# Mutating a nanobody against a DUF3006 family protein

The target was a DUF3006 family protein from Oscillospiraceae.

Target sequence: MFYSVDRIEGPLAVLQDDEGENRTVPLAELPEGLREGDVLCREGESWRPAPEERDRRRAELQALLDRLTGK

Starting nanobody, numbered sequentially along the chain: QVQLQESGGGLVQPGGSLRLSCAASGFSSSNYIYSWVRQAPEKGLEWVSTIRSRGGTTYYKDSVKGRFTVSRDNAKNTLYLQMNSLKPEDAAQYYCARLDVYFIGRQLGYVELRGQGTQVTVSS

The predicted pose of the binder on its target:
Amino acid sequence: MFYSVDRIEGPLAVLQDDEGENRTVPLAELPEGLREGDVLCREGESWRPAPEERDRRRAELQALLDRLTGK
Amino acid sequence: QVQLQESGGGLVQPGGSLRLSCAASGFSSSNYIYSWVRQAPEKGLEWVSTIRSRGGTTYYKDSVKGRFTVSRDNAKNTLYLQMNSLKPEDAAQYYCARLDVYFIGRQLGYVELRGQGTQVTVSS
């Protein structure tokens, strides 16, 4: 189960889940150093960084950008 | 509910400048891509410039680099294209397009909207 950081609003992060639904979670409950576009994995009640999935998603987005820009 | 509206087109002499605007409403995602595309008579759509929401990275077609600048104003939810040193080959209907990007599971999805366009005419 993956969640992406859609945006950070003060002490809160807006996460988007695997079904495209948003939820709000306090930053205090999340790993330190989160930025927009980071990906988290939910294991039980724990939040863990998912850097490999983040990187895969960045690559897919870059591929989309390449198609849109004619590269 | 979701709308894009371009403005700022017009008639200008070669070497002149115009600033195009694209006002957006009804979007809720903060992960999006804006693009300017254009279409001249008897030609297909041509990509001009792109800006990403995250990081503000900009991309330009080689023929417009140094002359065109894409930017956005987050407070006004508005995309801009500053066009300087305009040439006859820049004359076209200019469209703004927005893609809201998301992932469902591991698959990339996006919603794409395009405005009705604004005409740029360059004549001596």
């Amino acid at each position: 189960m993956f969640y992406s950081v859609d945006r950070i609003e003060g002490p809160l992060a807006v996460l988007q889940d695997d079904e495209g639904e948003n939820r709000t979670v306090p930053l205090a409950e999340l790993p330190e150093g989160l930025r927009e576009g980071d990906v988290l994995c939910r294991e039980g009640e724990s939040w863990r960084p998912a850097p490999e999935e983040r990187d895969r998603r960045r690559a897919e987005l870059q591929a989309l950008l390449d198609r849109l820009t004619g590269k | 509910q979701v709308q894009l509206q371009e403005s700022g087109g017009g008639l200008v002499q070669p070497g002149g400048s115009l600033r195009l605007s694209c006002a957006a409403s009804g979007f809720s995602s903060s992960n999006y891509i804006y693009s300017w595309v254009r279409q001249a008579p008897e030609k297909g759509l041509e990509w001009v410039s792109t800006i990403r929401s995250r990081g503000g990275t900009t991309y330009y077609k080689d023929s417009v680099k140094g002359r065109f600048t894409v930017s956005r104003d987050n407070a006004k939810n508005t995309l801009y294209l500053q066009m300087n040193s305009l040439k006859p080959e820049d004359a076209a209907q200019y469209y703004c397009a927005r893609l809201d990007v998301y992932f469902i599971g591991r698959q990339l999805g996006y919603v794409e909207l395009r405005g009705q366009g604004t005409q740029v005419t360059v004549s001596s």

Every structure and binding effect described here was predicted by computer, not measured at the bench.

## Mutant 1

We begin with two binder mutations, I to V at position 33 in CDR1 and R to K at position 54 in CDR2. Together they were expected to hurt. I33 had rested against the target's L65, while R54 had formed a salt bridge with target D6 and hydrogen bonds to the backbone of V5 and D6. The mutant could not be placed reliably, so we can only suspect that the shorter side chains served those partners less well. The starting design remained the template.

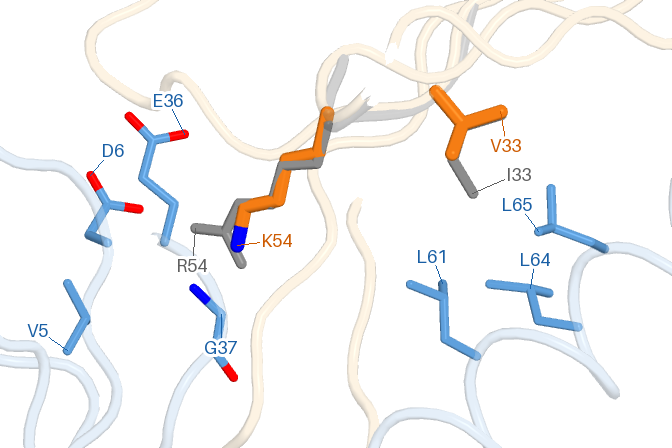
I to V at position 33 and R to K at position 54, overlaid on the template near target V5, D6, E36 and L65, with old side chains gray, new ones orange and target residues blue. Only one of the repeated predictions is pictured each time, with dashes for its possible hydrogen bonds; the text goes by what most predictions agree on, which may be fewer bonds.

## Mutant 2

In CDR3, G to A at position 105 came with Y to W at position 110, and the pair was predicted to be harmful. The glycine backbone had hydrogen-bonded to target D18 and R57, and the tyrosine had leaned on target L64. No trustworthy pose emerged to show whether added bulk at either site was the trouble.

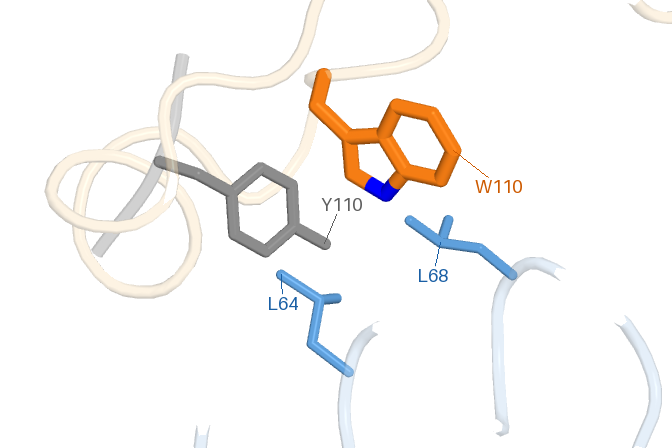
Y to W at position 110, overlaid on the template beside target L64 and L68.

## Mutant 3

A single CDR1 mutation, S to N at position 29, was expected to hurt. The serine had only grazed the target's D6, yet the mutant had no dependable pose. So faint a contact did not explain the result.

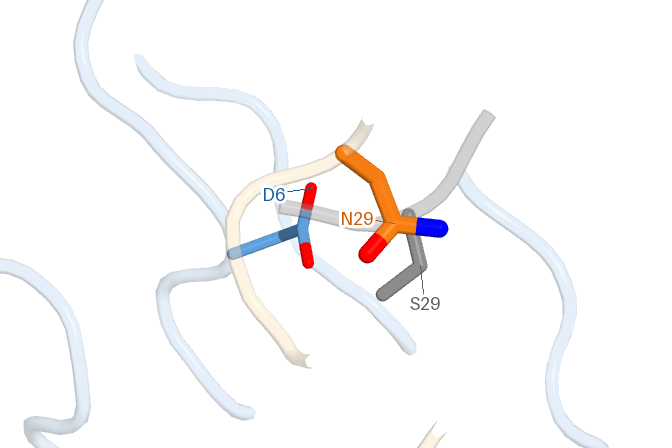
S to N at position 29, superimposed on the template near target D6.

## Mutant 4

Reversing a CDR3 charge, R to D at position 106, was predicted to be harmful. The arginine had lain against target F2 and R56, with its backbone hydrogen-bonded to the latter. Aspartate may have been repelled by the target's nearby E53, though the mutant's placement was too uncertain to tell.

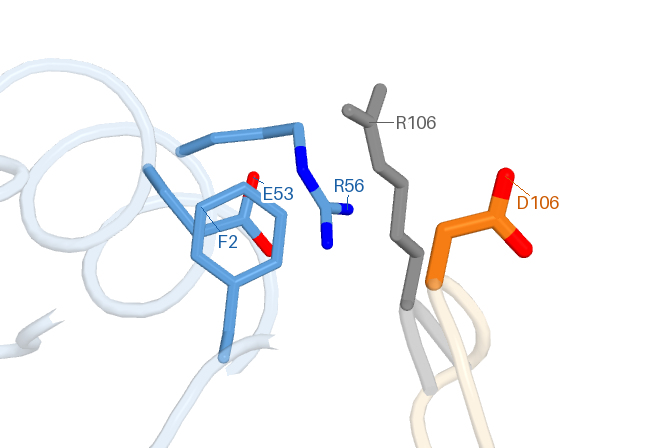
R to D at position 106, with target F2, E53 and R56.

## Mutant 5

Over in CDR2, R to Y at position 52 was expected to help. Arginine had touched only L65 on the target's helix, whereas tyrosine covered both L61 and L65. A broad aromatic ring plausibly suited two leucines better than a charged, flexible chain did. Elsewhere, the binder's I33 picked up target L64, and its R106 left target F2 and came close to the like charge of R56. This mutant became the template.

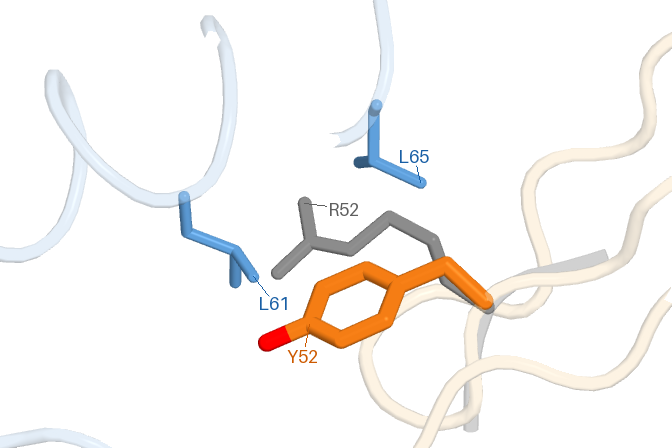
R to Y at position 52, beside target L61 and L65.

## Mutant 6

S to N at position 29 returned, now in the presence of Y52, and was predicted to be helpful. In this template the serine had hydrogen-bonded to target D6; the longer asparagine bonded to target N22 instead. The binder's L99 also regained a contact with target L68, and the mutation was carried forward. Notice that the same substitution had opposite outcomes in two templates, perhaps because Y52 had subtly changed how the binder sat.

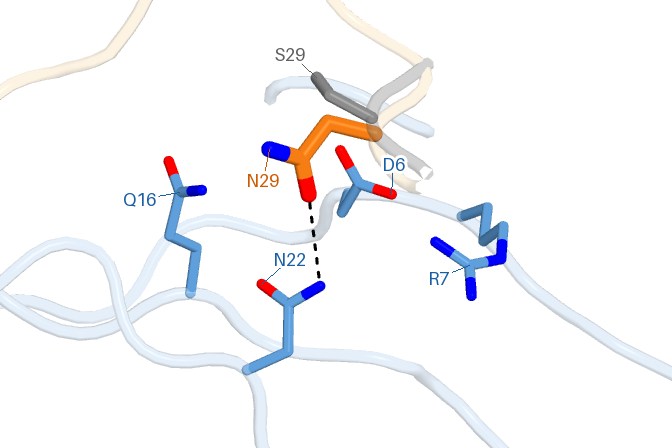
S to N at position 29, among target D6, R7, Q16 and N22.

## Mutant 7

Y to I at position 52 was expected to hurt badly. The tyrosine had spanned target L61 and L65, and with isoleucine there was no convincing pose. Being hydrophobic was apparently not enough: a short, branched side chain probably lacked the ring's reach.

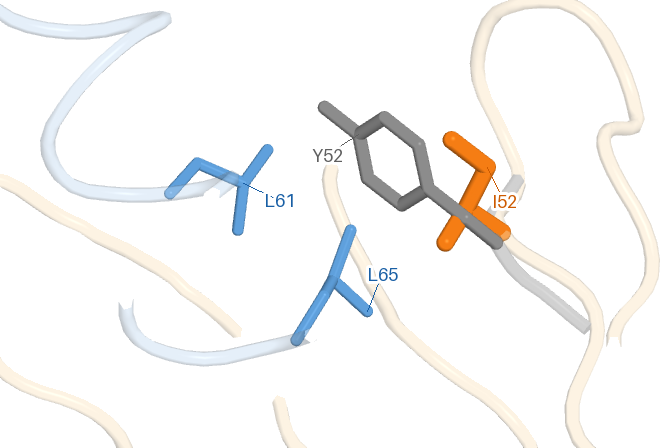
Y to I at position 52, next to target L61 and L65.

## Mutant 8

Two CDR2 mutations, Y to F at position 52 and R to M at position 54, were predicted to be very harmful. Phenylalanine kept the ring that had covered target L61 and L65, but methionine could not reproduce the arginine's bonds to target V5 and D6. That made position 54 the likelier culprit, although with two mutations and no reliable pose, the lost hydroxyl could not be cleared.

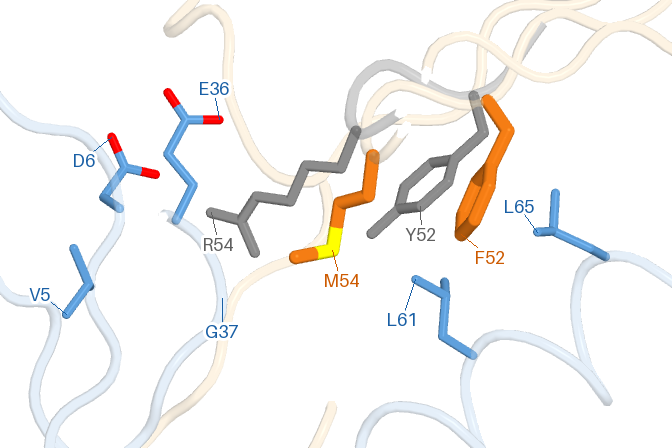
Y to F at position 52 and R to M at position 54, overlaid on the template near target V5, D6, L61 and L65.

## Mutant 9

Next came S to D at position 28 and Y to I at position 59, a combination expected to hurt severely. In CDR1, the backbone of S28 had bonded to target R7; in CDR2, Y59 had sat against target T69. An aspartate near an arginine might look attractive, but the mutant found no settled placement, and the two effects could not be separated.

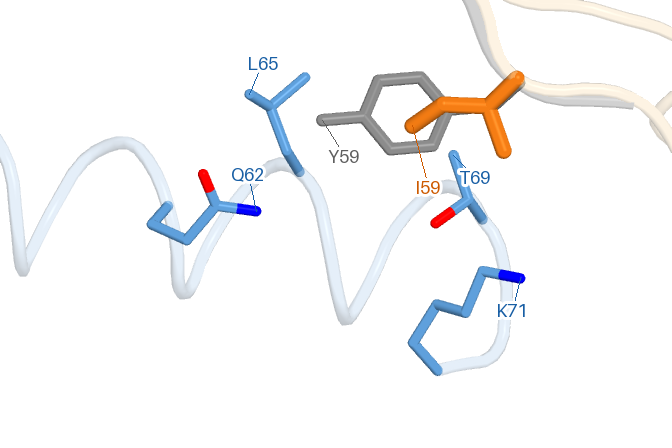
Y to I at position 59, superimposed on the template by target Q62, L65, T69 and K71.

## Mutant 10

S to R at position 30, together with R to G at position 106, was predicted to be helpful. In CDR1, the new arginine gave up the serine's side-chain hydrogen bonds but kept the backbone bond to target D6, lay along D6 and R7, and formed a salt bridge with E36.

In CDR3, glycine kept the backbone bond to target R56. It sacrificed packing there and a salt bridge with target E53, but removed a positive charge from beside R56. Unlike the earlier aspartate, it may have eased one repulsion without creating another. The binder's R54 also reached target G37, its L108 backbone bonded to target E60, and its G105 lost the bond to target R57. Both mutations entered the template, and neither could claim the credit alone.

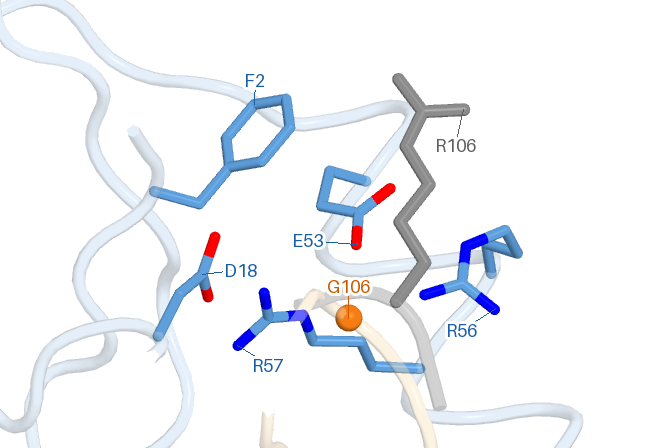
R to G at position 106, with target F2, D18, E53, R56 and R57.

## Mutant 11

Y to K at position 102, in CDR3, was expected to hurt. The tyrosine had merely brushed target Q16, and the lysine made similarly faint contact with Q16 and G20. These contacts offered no clear explanation.

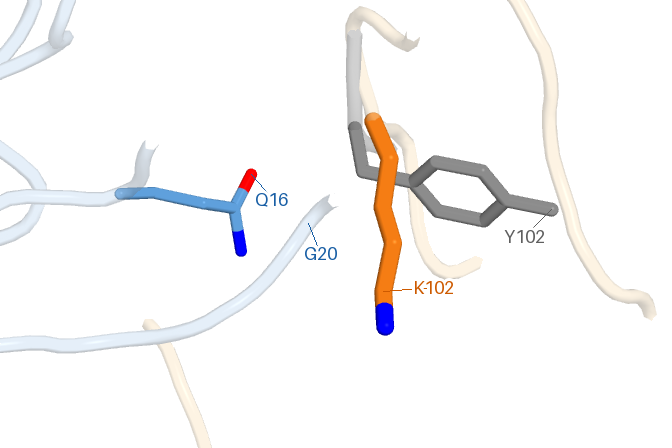
Y to K at position 102, near target Q16 and G20.

## Mutant 12

The CDR3 pair of I to N at position 104 and L to K at position 108 was predicted to be highly harmful. I104 had rested on target E19, and L108 against target E60 and L64. No credible pose remained, possibly because both sites depended on nonpolar surface that the replacements supplied poorly.

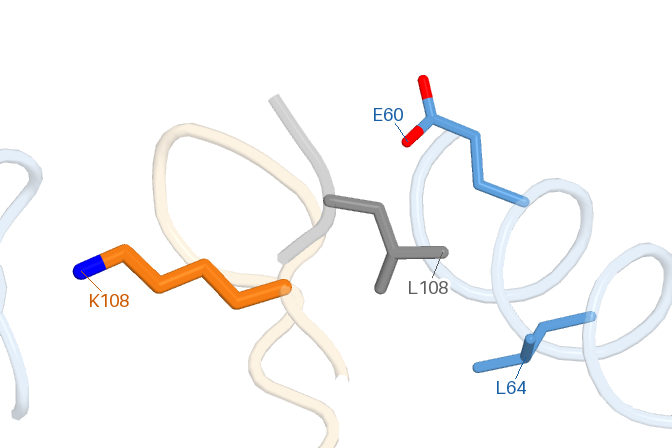
L to K at position 108, overlaid on the template beside target E60 and L64.

## Mutant 13

What about F to E at position 103 with L to R at position 108? These were expected to hurt a great deal. The binder's F103 had lain across target R57 and E60, and its L108 across E60 and L64. On paper the new charges had partners waiting, yet the mutant could not be positioned with confidence. Charged residues also have hydrocarbon stems, and covering those may have mattered more than pairing their tips.

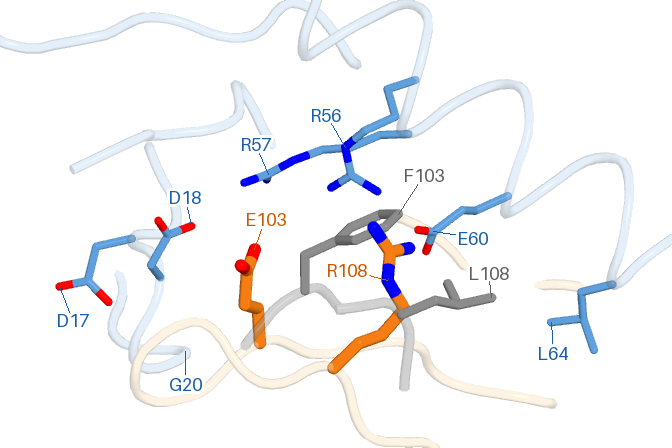
F to E at position 103 and L to R at position 108, superimposed on the template near target R57, E60 and L64.

## Mutant 14

Combining R to Y at position 30 with Y to L at position 52 was predicted to be very harmful. Y30 still touched target D6 and R7 but had no charge to pair with E36. L52 reached target L65 but not L61. The binder's I33 also lost target L64 and L68, and its T50 lost target T69, suggesting a looser fit along the helix. Either mutation could have contributed.

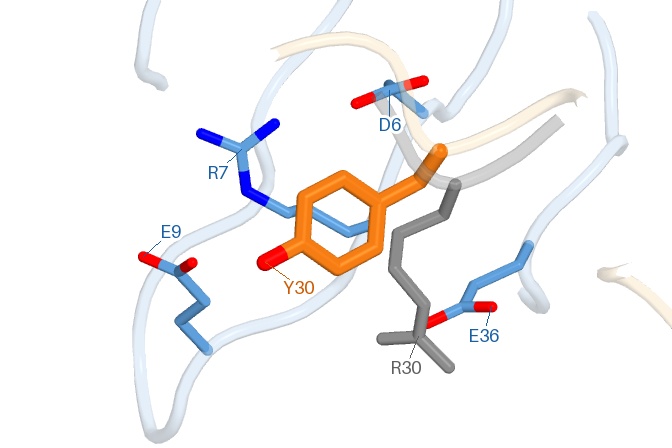
R to Y at position 30, among target D6, R7, E9 and E36.

## Mutant 15

N to H at position 29 and F to G at position 103 were together expected to hurt greatly. The asparagine had bonded to target N22, and the phenylalanine had covered target R57 and E60. Glycine removed that cover and may have loosened CDR3, but without a dependable pose the blame stayed unassigned.

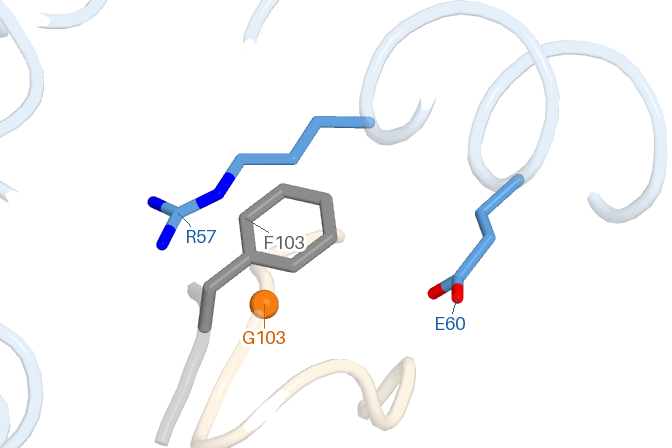
F to G at position 103, overlaid on the template by target R57 and E60.

## Mutant 16

V to I at position 101, in CDR3, was predicted to be harmless, leaving things about level. Both side chains met target L61, which the binder's L108 now touched as well. There seemed to be room for an extra carbon but no reward for it, and the template kept valine.

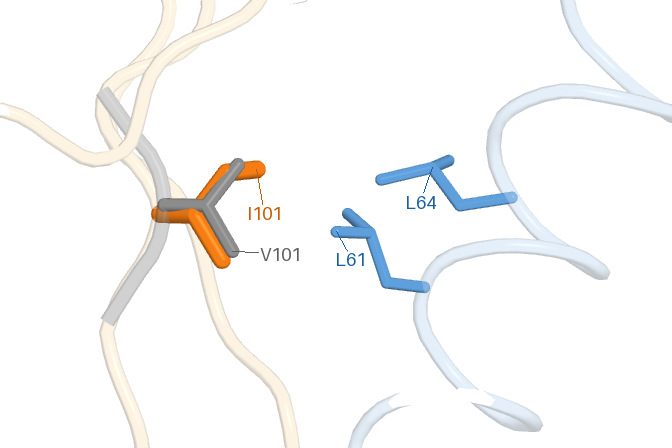
V to I at position 101, beside target L61 and L64.

## Mutant 17

R to H at position 54, paired with I to A at position 104, was expected to hurt substantially. Histidine retained a bond to the target's D6 backbone and contact with E36, but lost the salt bridges to both, the bond to V5 and the contact with G37. Alanine gave up target E19 and only skimmed D18. Losing the arginine's network looked costly, though it was not tested alone.

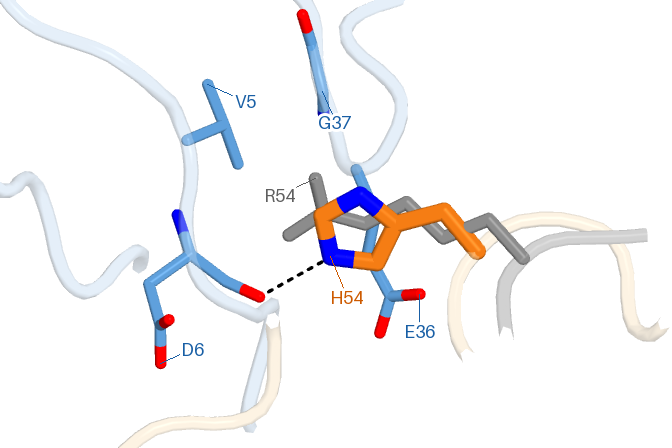
R to H at position 54, with target V5, D6, E36 and G37.

## Mutant 18

Near the base of CDR3, L to I at position 99 was predicted to be strongly harmful. Both isomers contacted target L68, and the only contact lost was elsewhere, between the binder's N29 and target N22. Branching closer to the backbone might have shifted the binder, but the contacts hardly accounted for so large an effect.

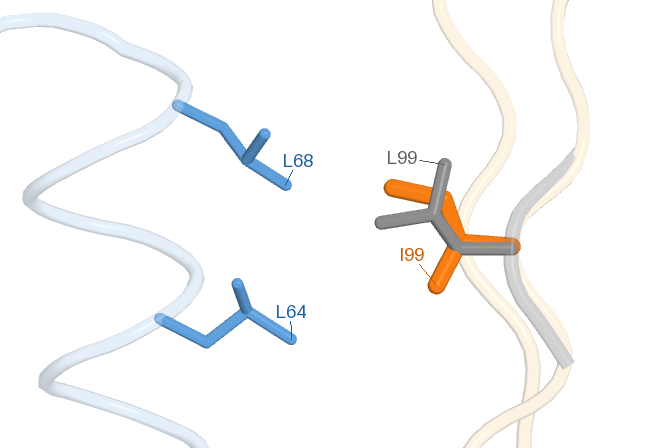
L to I at position 99, near target L64 and L68.

## Mutant 19

In CDR3, G to S at position 105 and G to T at position 109 were expected to help. Serine preserved the backbone-to-backbone hydrogen bond with target D18, and position 109 made no lasting target contact before or after. The new contacts came from neighbors: the binder's Y102 settled against target Q16, and its L108 reached target L61. Replacing flexible glycines may have steadied the loop, though neither mutation was isolated. Both were kept.

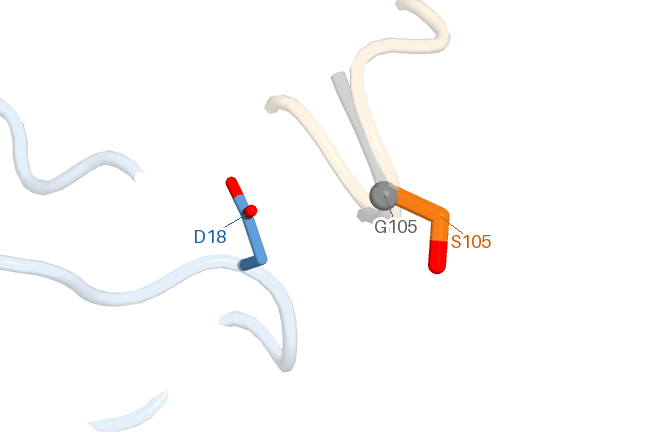
G to S at position 105, beside target D18.

## What this target wants from a binder

Mutant 19 was the best design overall, predicted to be far better than the start. It carried N29, R30, Y52, S105, G106 and T109.

Final sequence: QVQLQESGGGLVQPGGSLRLSCAASGFSNRNYIYSWVRQAPEKGLEWVSTIYSRGGTTYYKDSVKGRFTVSRDNAKNTLYLQMNSLKPEDAAQYYCARLDVYFISGQLTYVELRGQGTQVTVSS

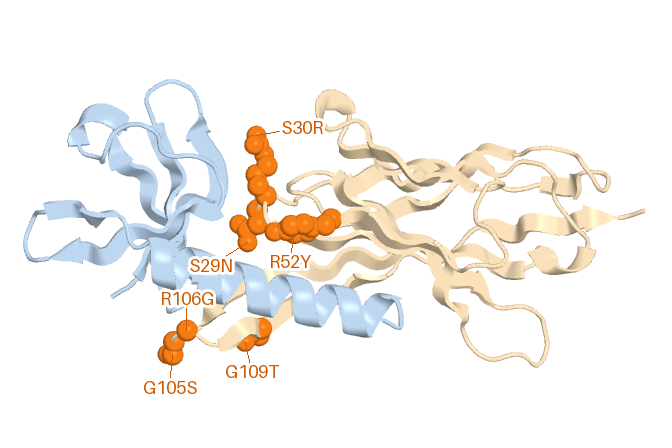
The whole final complex, with the target pale blue, the binder pale orange and side chains that differ from the start as orange spheres.

So what should we take away? Along the target's helix, at L61, L64, L65, L68 and T69, the predictions favored hydrophobic and aromatic cover, supplied by the binder's I33, W47, T50, Y52, Y59, L99, V101, L108 and Y110. Shape counted: position 52 did best with tyrosine, and position 99 preferred leucine to isoleucine, while position 101 accepted valine or isoleucine.

Around the target's acidic D6 and E36, the favored designs carried arginines at binder positions 30 and 54, with asparagine at 29 reaching target N22. In CDR3, they kept nonpolar side chains at 103 and 104, and small, uncharged residues at 105 and 106, whose backbones bonded to target D18 and R56.

The predictions argued against aliphatic replacements at binder position 52, aspartate at 106 and lysine at 102. Less certainly, since those mutations came in pairs, they also discouraged giving up R54 or putting charges at 103 and 108, even where an opposite charge lay close by on the target.